Our starting design is a nanobody modelled against a DUF7574 domain-containing protein from an unclassified Microbacterium. It sits across the target's strands and their neighbouring loops and helices, using its framework as well as its CDR loops.

The target: MSTLDDHYIQFEGSDDLDFVPVVDVDLGESYEWDEFHAWYSPSRRAYFWASGAGCSCNSFADDLRSLDDFENGRARADVMAALNRYFDGQYYDRSQQRADALYTVNAFRPTEATR

The starting nanobody: EVQLVESGGGVVQPGGSLRLSCVASRIDSGFFRMAWYRQTPGNQRDWLATINSNGRTNYADSVKGRFTVSRDNAKNTVYLQMNSLRPEDTALYYCRDFKYYYWGQGTLVTVSS

A model of the two together, with the target as the first chain:
């Protein structure tokens, strides 16, 4: 049930997490990756997110070994702020990707995710 | 305000070593994931290495075995130890945090050929 599997994220206890996908951002260039992903947990009533960077030699999942490797917050606004900081720090102009990601988070409905 | 400051760059001969430092001021949670990048003129930045909050590291194949990233949590400092330097390692090196997404201003490494 956990959508962490869509990103190949596995660690002790991860199969018990009820993470529902909220937004996926992949800004990879050439053989490098630069990603931001966020989820909502209905049981915890909180959002969780993480970001990272690397090359074809590793993946986003390699740095996620426990729940403590995620940031979290209770409000949608916490994810929106994190997304804006993530995009503010990008080297290239990513205005369309930012707009799409913010729209996706804004459209997410936590109560519908539990159904 | 959060600030990242790189230092330790300089001129070295091929085969030499340098240690770069990235000091993260005013980060109460300075144990977050940090990465080193480098950039040559006219090219995109290249990811080199990441150190996460629990100390685990990952490296680009081009530097694995020659570069080592480490952390001193008491000093809010991340290091890049560069050994067996080559002329193609000549670049501007900078660090990046993955919580506030700041970049440092960079420190220049020149490996003379």
């Amino acid at each position: 049930m956990s959508t962490l599997d869509d990103h190949y994220i596995q660690f002790e206890g991860s199969d018990d997490l009820d993470f529902v996908p909220v937004v996926d951002v992949d800004l990879g260039e050439s053989y490098e990756w630069d990603e931001f992903h966020a989820w909502y947990s209905p049981s915890r009533r909180a959002y969780f997110w993480a970001s990272g960077a690397g090359c074809s030699c590793n993946s986003f999942a390699d740095d996620l070994r426990s729940l403590d490797d995620f940031e979290n917050g209770r409000a949608r606004a916490d994810v929106m702020a994190a997304l804006n900081r993530y995009f503010d720090g990008q080297y290239y102009d990513r205005s369309q990707q930012r707009a799409d990601a913010l729209y996706t988070v804004n459209a997410f409905r936590p109560t519908e995710a539990t159904r | 305000e959060v600030q990242l400051v790189e230092s330790g760059g300089g001129v070295v001969q091929p085969g030499g070593s340098l240690r770069l430092s990235c000091v993260a001021s005013r980060i109460d949670s300075g144990f977050f994931r940090m990465a080193w990048y480098r950039q040559t003129p006219g090219n995109q930045r290249d990811w080199l290495a990441t150190i996460n909050s629990n100390g685990r590291t990952n490296y680009a194949d081009s530097v694995k075995g020659r570069f080592t990233v480490s952390r001193d949590n008491a000093k809010n400092t991340v290091y890049l130890q560069m050994n067996s330097l080559r002329p193609e390692d000549t670049a501007l090196y900078y660090c990046r945090d993955f919580k506030y997404y700041y970049w440092g201003q960079g420190t220049l490494v020149t490996v003379s050929s």

Residues are numbered sequentially along each chain, without an antibody scheme. All structures and binding effects here are computed, so experiments could tell a different story.

The site is largely acidic, and the binder's Arg33 and Arg96 form salt bridges with the target's Asp63 and Asp34. The binder's Trp47 and Phe98 cover a strand of small target residues, Ser51 through Cys55, while its Tyr101 lies between that strand and a helix.

## Position 32

We begin in the binder's CDR1, with Phe32 to Lys. Predicted affinity falls sharply, and the variant cannot be placed reliably on the target. Phe32 has no steady target contact, so the contacts don't explain this; perhaps the ring supports its own loop.

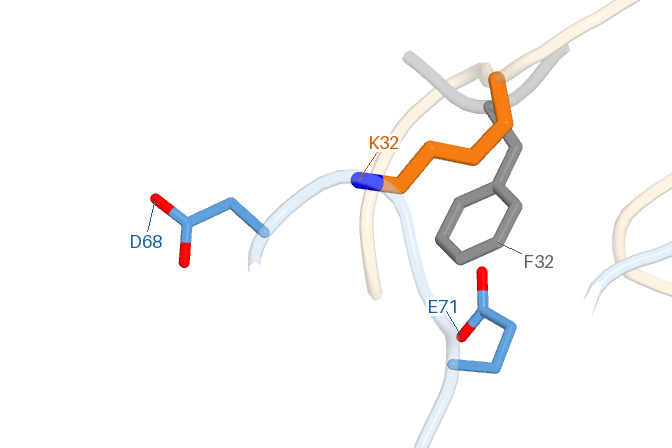
Phe32 (gray) to Lys (orange), with the target's Asp68 and Glu71 in blue. Throughout, dashed lines are the polar contacts of just the one model drawn; the discussion ignores those that don't recur across predictions.

## Position 33

Next door, we swap Arg33 to Lys, and predicted affinity rises. Lysine keeps the salt bridge to target Asp63 and the hydrogen bond to Ser51's backbone, giving up one to Asp63's backbone. Elsewhere, binder Gln39 gains a hydrogen bond to target Tyr91. A slimmer positive side chain may fit better here. This variant becomes the parent, the design we build on.

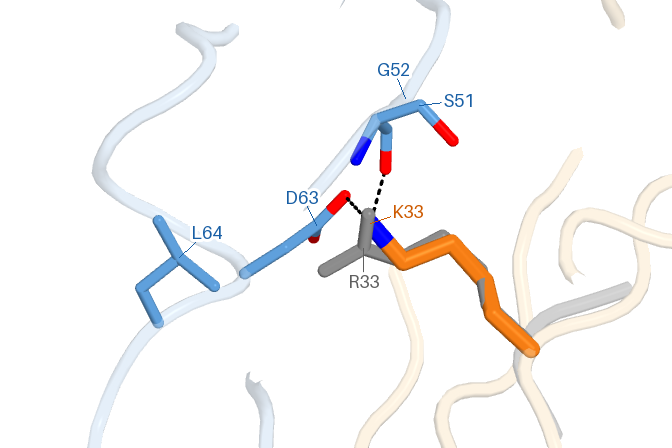
Arg33 to Lys, with target Ser51 and Asp63.

## Position 56

With Arg56 to Trp, in CDR2, the nanobody is predicted to bind more tightly. Arginine hydrogen-bonds to the backbone of target Asp62 but sits against the like-charged Arg65. Tryptophan rests on Asp62, Asp63 and Arg65, probably trading repulsion for broad packing. Binder Asn52 also gains a hydrogen bond to target Asp63's backbone. We keep the swap.

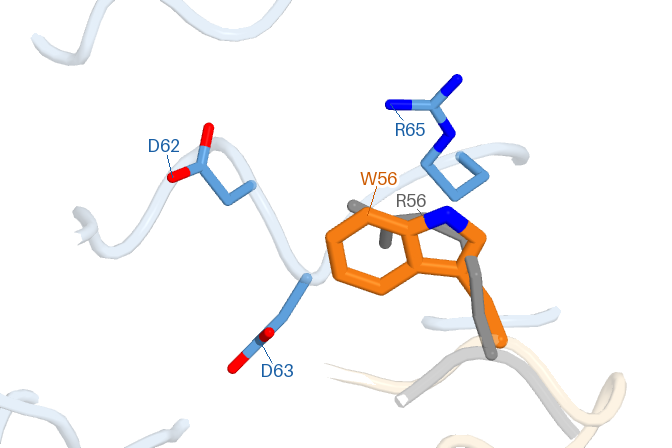
Arg56 to Trp, with target Asp62, Asp63 and Arg65.

## Position 101

In CDR3, Tyr101 to Arg makes predicted affinity fall steeply. Tyrosine hydrogen-bonds to target Ser51 and nestles against Arg85 and Tyr86. With arginine, no dependable pose emerges, plausibly because the ring's packing is lost.

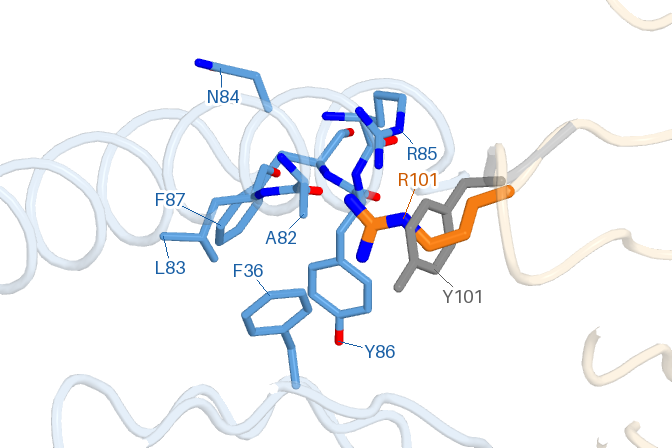
Tyr101 to Arg, overlaid on the parent's pose, with target Arg85 and Tyr86.

## Position 99

Now take Lys99 to His. Predicted affinity rises. The salt bridge to target Glu71 becomes a hydrogen bond, while the packing on Glu71 and the main-chain hydrogen bond to target Arg85 remain. Fit may matter more here than a full charge. His99 joins the parent.

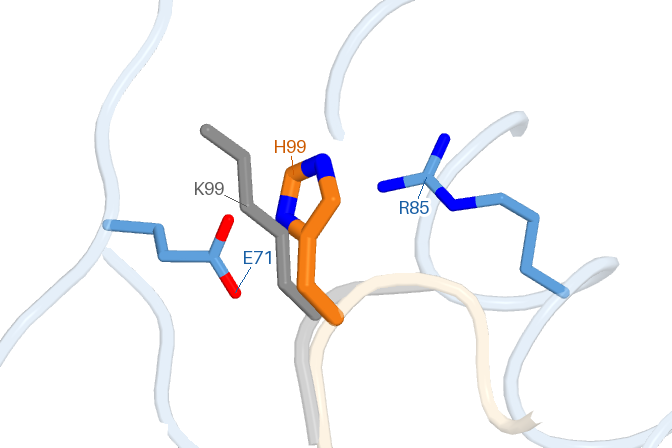
Lys99 to His, with target Glu71 and Arg85.

## Position 101 again

The variant carrying Tyr101 to Gly is predicted to bind far more weakly. Its placement is uncertain. Glycine has no side chain to offer target Ser51, Arg85 or Tyr86, and may also loosen the loop.

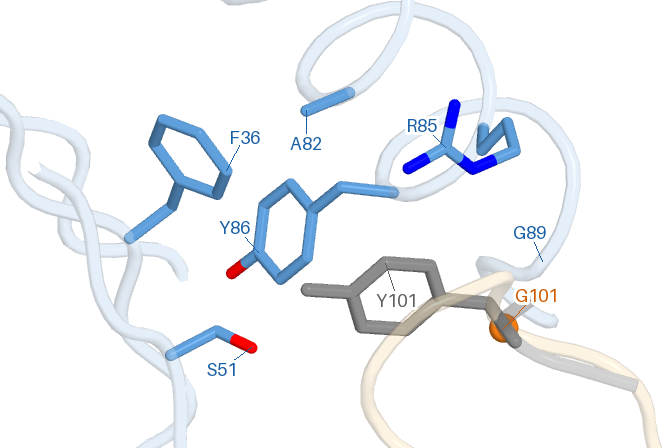
Tyr101 to Gly, overlaid on the parent's pose, with target Ser51, Arg85 and Tyr86.

## Positions 99 and 100

Here we pair His99 to Trp with Tyr100 to Glu, and predicted affinity falls a long way. In the parent, His99 bonds to target Glu71, while Tyr100 only grazes Arg85. The variant has no convincing pose; either added bulk or added negative charge could be responsible.

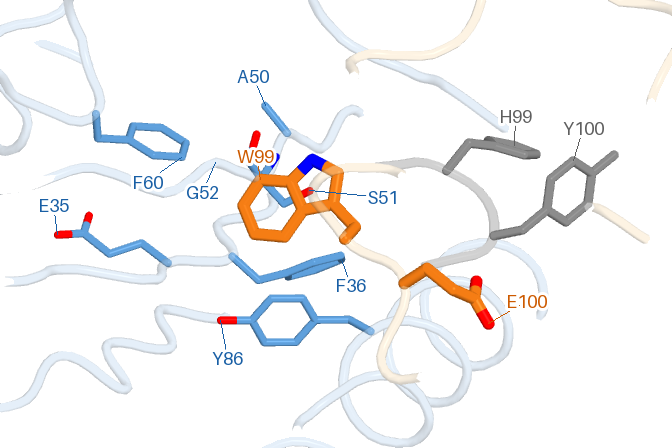
His99 to Trp and Tyr100 to Glu, overlaid on the parent's pose, with target Phe36, Ser51 and Tyr86.

## Positions 52 and 99

What about Asn52 to Arg with His99 to Glu? This variant is predicted to bind much more weakly. Arg52 keeps the bond to target Asp63's backbone, touches Arg65 and adds a salt bridge to Asp69. But Glu99 puts a negative charge beside target Glu71, binder Asn54 loses its bond to Asp69, and binder Phe98 leaves Ser51. Repulsion is a reasonable suspect, though we cannot separate the swaps.

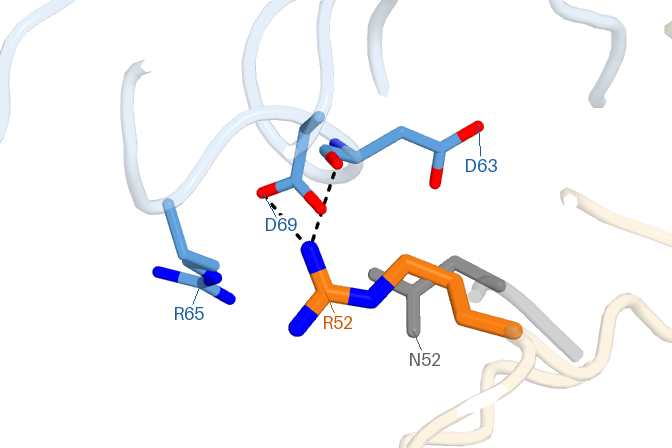
Asn52 to Arg, with target Asp63, Arg65 and Asp69.

## Positions 98 and 99

Combine Phe98 to Ile with His99 to Arg, and predicted affinity falls heavily. We replace both the flat ring over target Ser51, Gly52 and Ala53 and the histidine at Glu71. No trustworthy pose results, and either change might account for that.

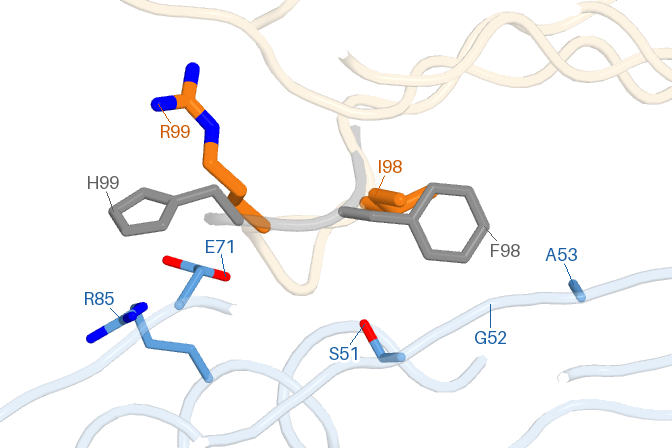
Phe98 to Ile and His99 to Arg, overlaid on the parent's pose, with target Gly52, Glu71 and Arg85.

## Positions 33 and 52

Lys33 to Asn comes together with Asn52 to Gln, and the nanobody is predicted to bind far more weakly. Both parent residues hold target Asp63, and the variant finds no clear position. Losing the salt bridge may contribute, as may the longer side chain at 52.

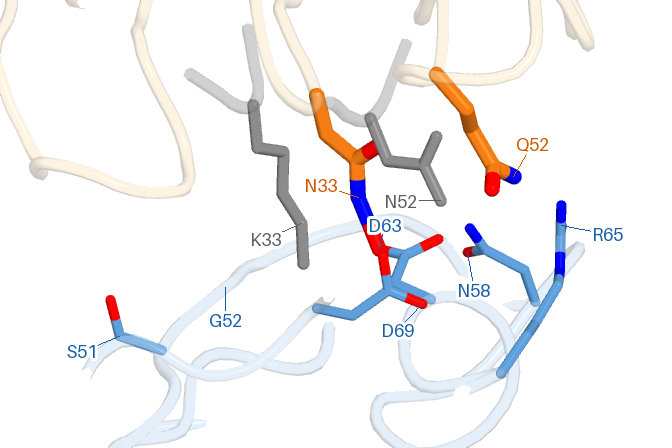
Lys33 to Asn and Asn52 to Gln, with target Ser51, Asp63 and Arg65.

## Positions 33 and 101

When Lys33 to Asn accompanies Tyr101 to Phe, predicted affinity falls sharply. The pair removes the charge facing target Asp63 and the hydroxyl available to Ser51, leaving the pose in doubt. We cannot tell whether phenylalanine alone would be tolerated.

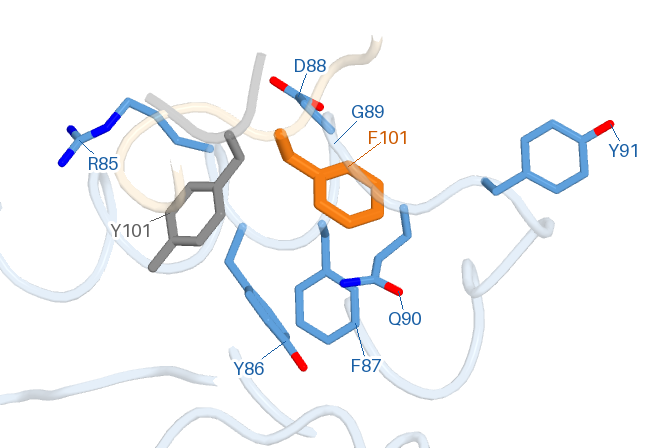
Tyr101 to Phe, overlaid on the parent's pose, with target Arg85, Tyr86 and Gly89.

## Position 98

With Phe98 to Tyr, the variant is predicted to bind more weakly. Phenylalanine covers target Ser51, Gly52 and Ala53; tyrosine covers only Gly52, suggesting that the hydroxyl displaces the ring. New contacts elsewhere, including hydrogen bonds from binder Asn58 to target Asp62 and Arg65, apparently fail to compensate.

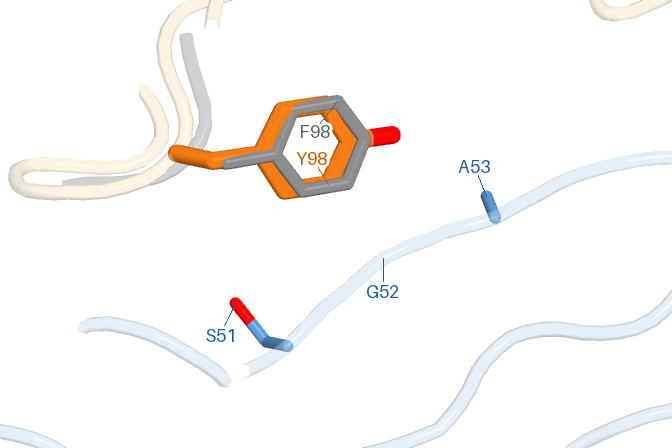
Phe98 to Tyr, with target Ser51, Gly52 and Ala53.

## Positions 53 and 54

In CDR2, we pair Ser53 to Arg with Asn54 to His, and predicted affinity rises. Serine only brushes target Asp69, whereas arginine hydrogen-bonds to Asp68's backbone. Histidine preserves asparagine's bond to Asp69. Around target Asp63, binder Asn52 gains packing, Lys33 loses packing and Asn58 loses a hydrogen bond. Positive charge may suit this acidic helix, but neither swap can claim the credit alone. Both enter the parent.

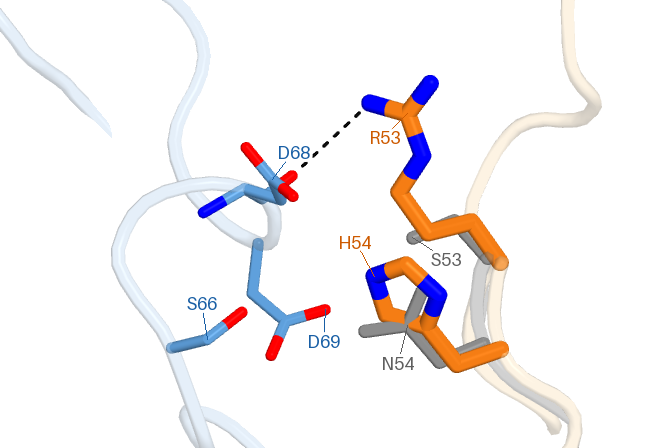
Ser53 to Arg and Asn54 to His, with target Ser66, Asp68 and Asp69.

## Positions 52 and 96

Asn52 to Arg plus Arg96 to Trp brings a large fall in predicted affinity. The parent's residues engage target Asp63 and Asp34, respectively. With both replaced, the complex is too uncertain to show which matters more.

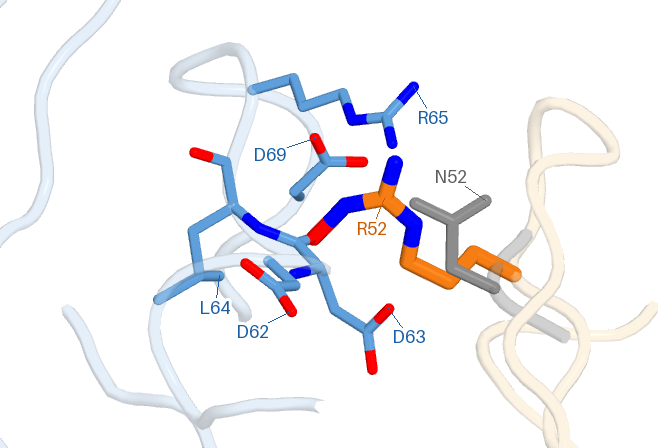
Asn52 to Arg, with target Asp63, Arg65 and Asp69.

## Position 33 again

Suppose we swap Lys33 to Arg, restoring the starting residue. Predicted affinity falls steeply. The salt bridge to target Asp63 survives, but the hydrogen bond moves from Ser51's backbone to Ala53's. Binder Trp47 loses its own bond to Ala53, and binder Asn52 loses its bond to Asp63. The larger side chain seems to disturb its neighbours.

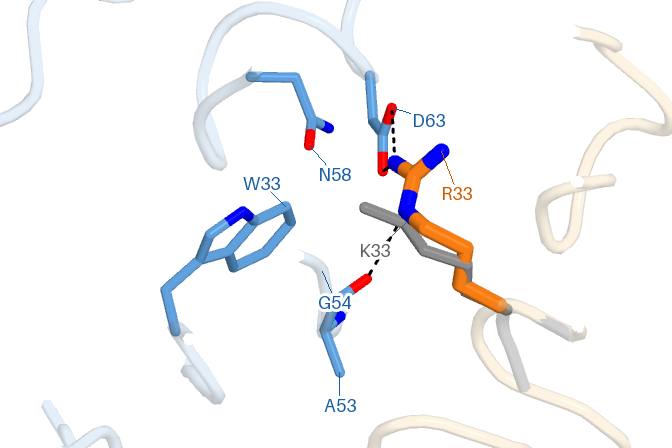
Lys33 to Arg, with the parent overlaid on the variant's pose, beside target Ala53 and Asp63.

## Back to position 101

After Tyr101 to Pro, the nanobody is predicted to bind much more weakly. No reliable pose appears. Proline presumably cannot span from target Ser51 to Arg85 and Tyr86 as tyrosine does, and it constrains the backbone.

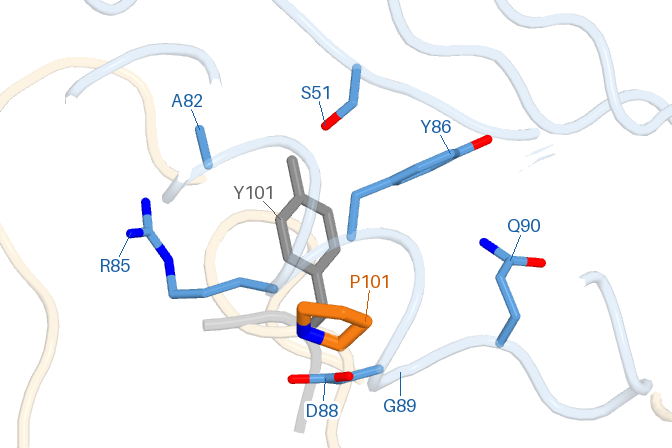
Tyr101 to Pro, overlaid on the parent's pose, with target Ser51, Arg85 and Tyr86.

## Position 96

Swapping Arg96 to Asn makes predicted affinity fall sharply. Short, neutral asparagine cannot form the salt bridge to target Asp34, and the binder's placement becomes unclear. Since this swap stands alone, it suggests that the bridge is an anchor.

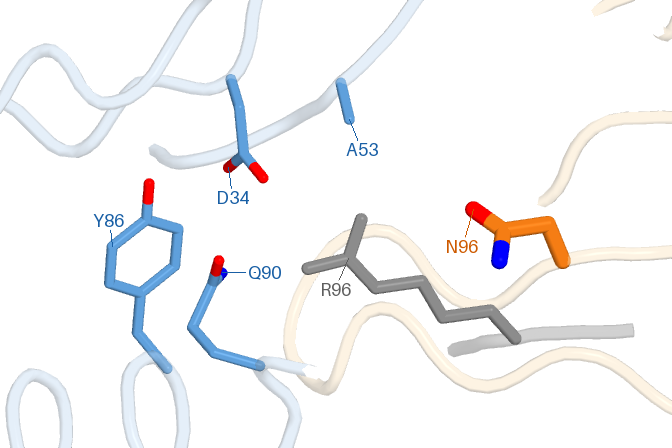
Arg96 to Asn, with target Asp34, Ala53 and Tyr86.

## The resulting design

The best design carries Arg33 to Lys, Ser53 to Arg, Asn54 to His, Arg56 to Trp and Lys99 to His. It is predicted to bind far more tightly than the start, with a confidently modelled interface.

Its sequence: EVQLVESGGGVVQPGGSLRLSCVASRIDSGFFKMAWYRQTPGNQRDWLATINRHGWTNYADSVKGRFTVSRDNAKNTVYLQMNSLRPEDTALYYCRDFHYYYWGQGTLVTVSS

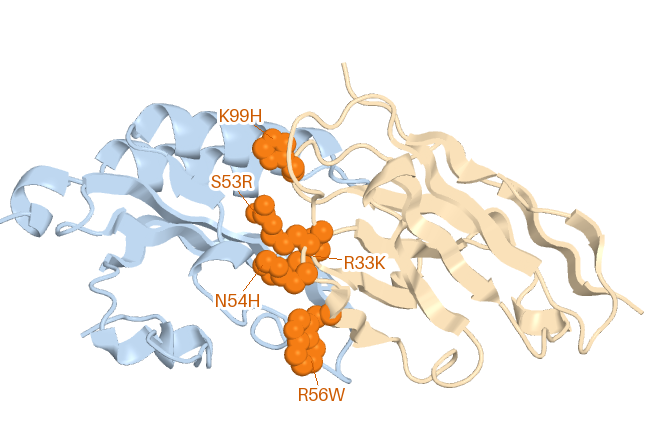
The final complex, with the target pale blue, the binder pale orange and the changed side chains as orange spheres.

So what does this target want? The predictions favor positive side chains that fit its aspartates: Lys33 for target Asp63 and Arg96 for target Asp34. They favor aromatic packing, with the binder's Phe98 over the small-residue strand, Tyr101 between that strand and the helix, and Trp56 against target Arg65. Binder Trp47 also covers the strand, though no variant tests it. For polar contacts, they favor His99 at target Glu71 and, as a pair, Arg53 and His54 at target Asp68 and Asp69, with Asn52 retained at Asp63.

They argue against arginine at binder positions 33 and 56, a hydroxyl on the ring at 98, lysine at 32, and losing either the charge at 96 or the ring at 101. More tentatively, they warn against placing an acid beside the target's Glu71.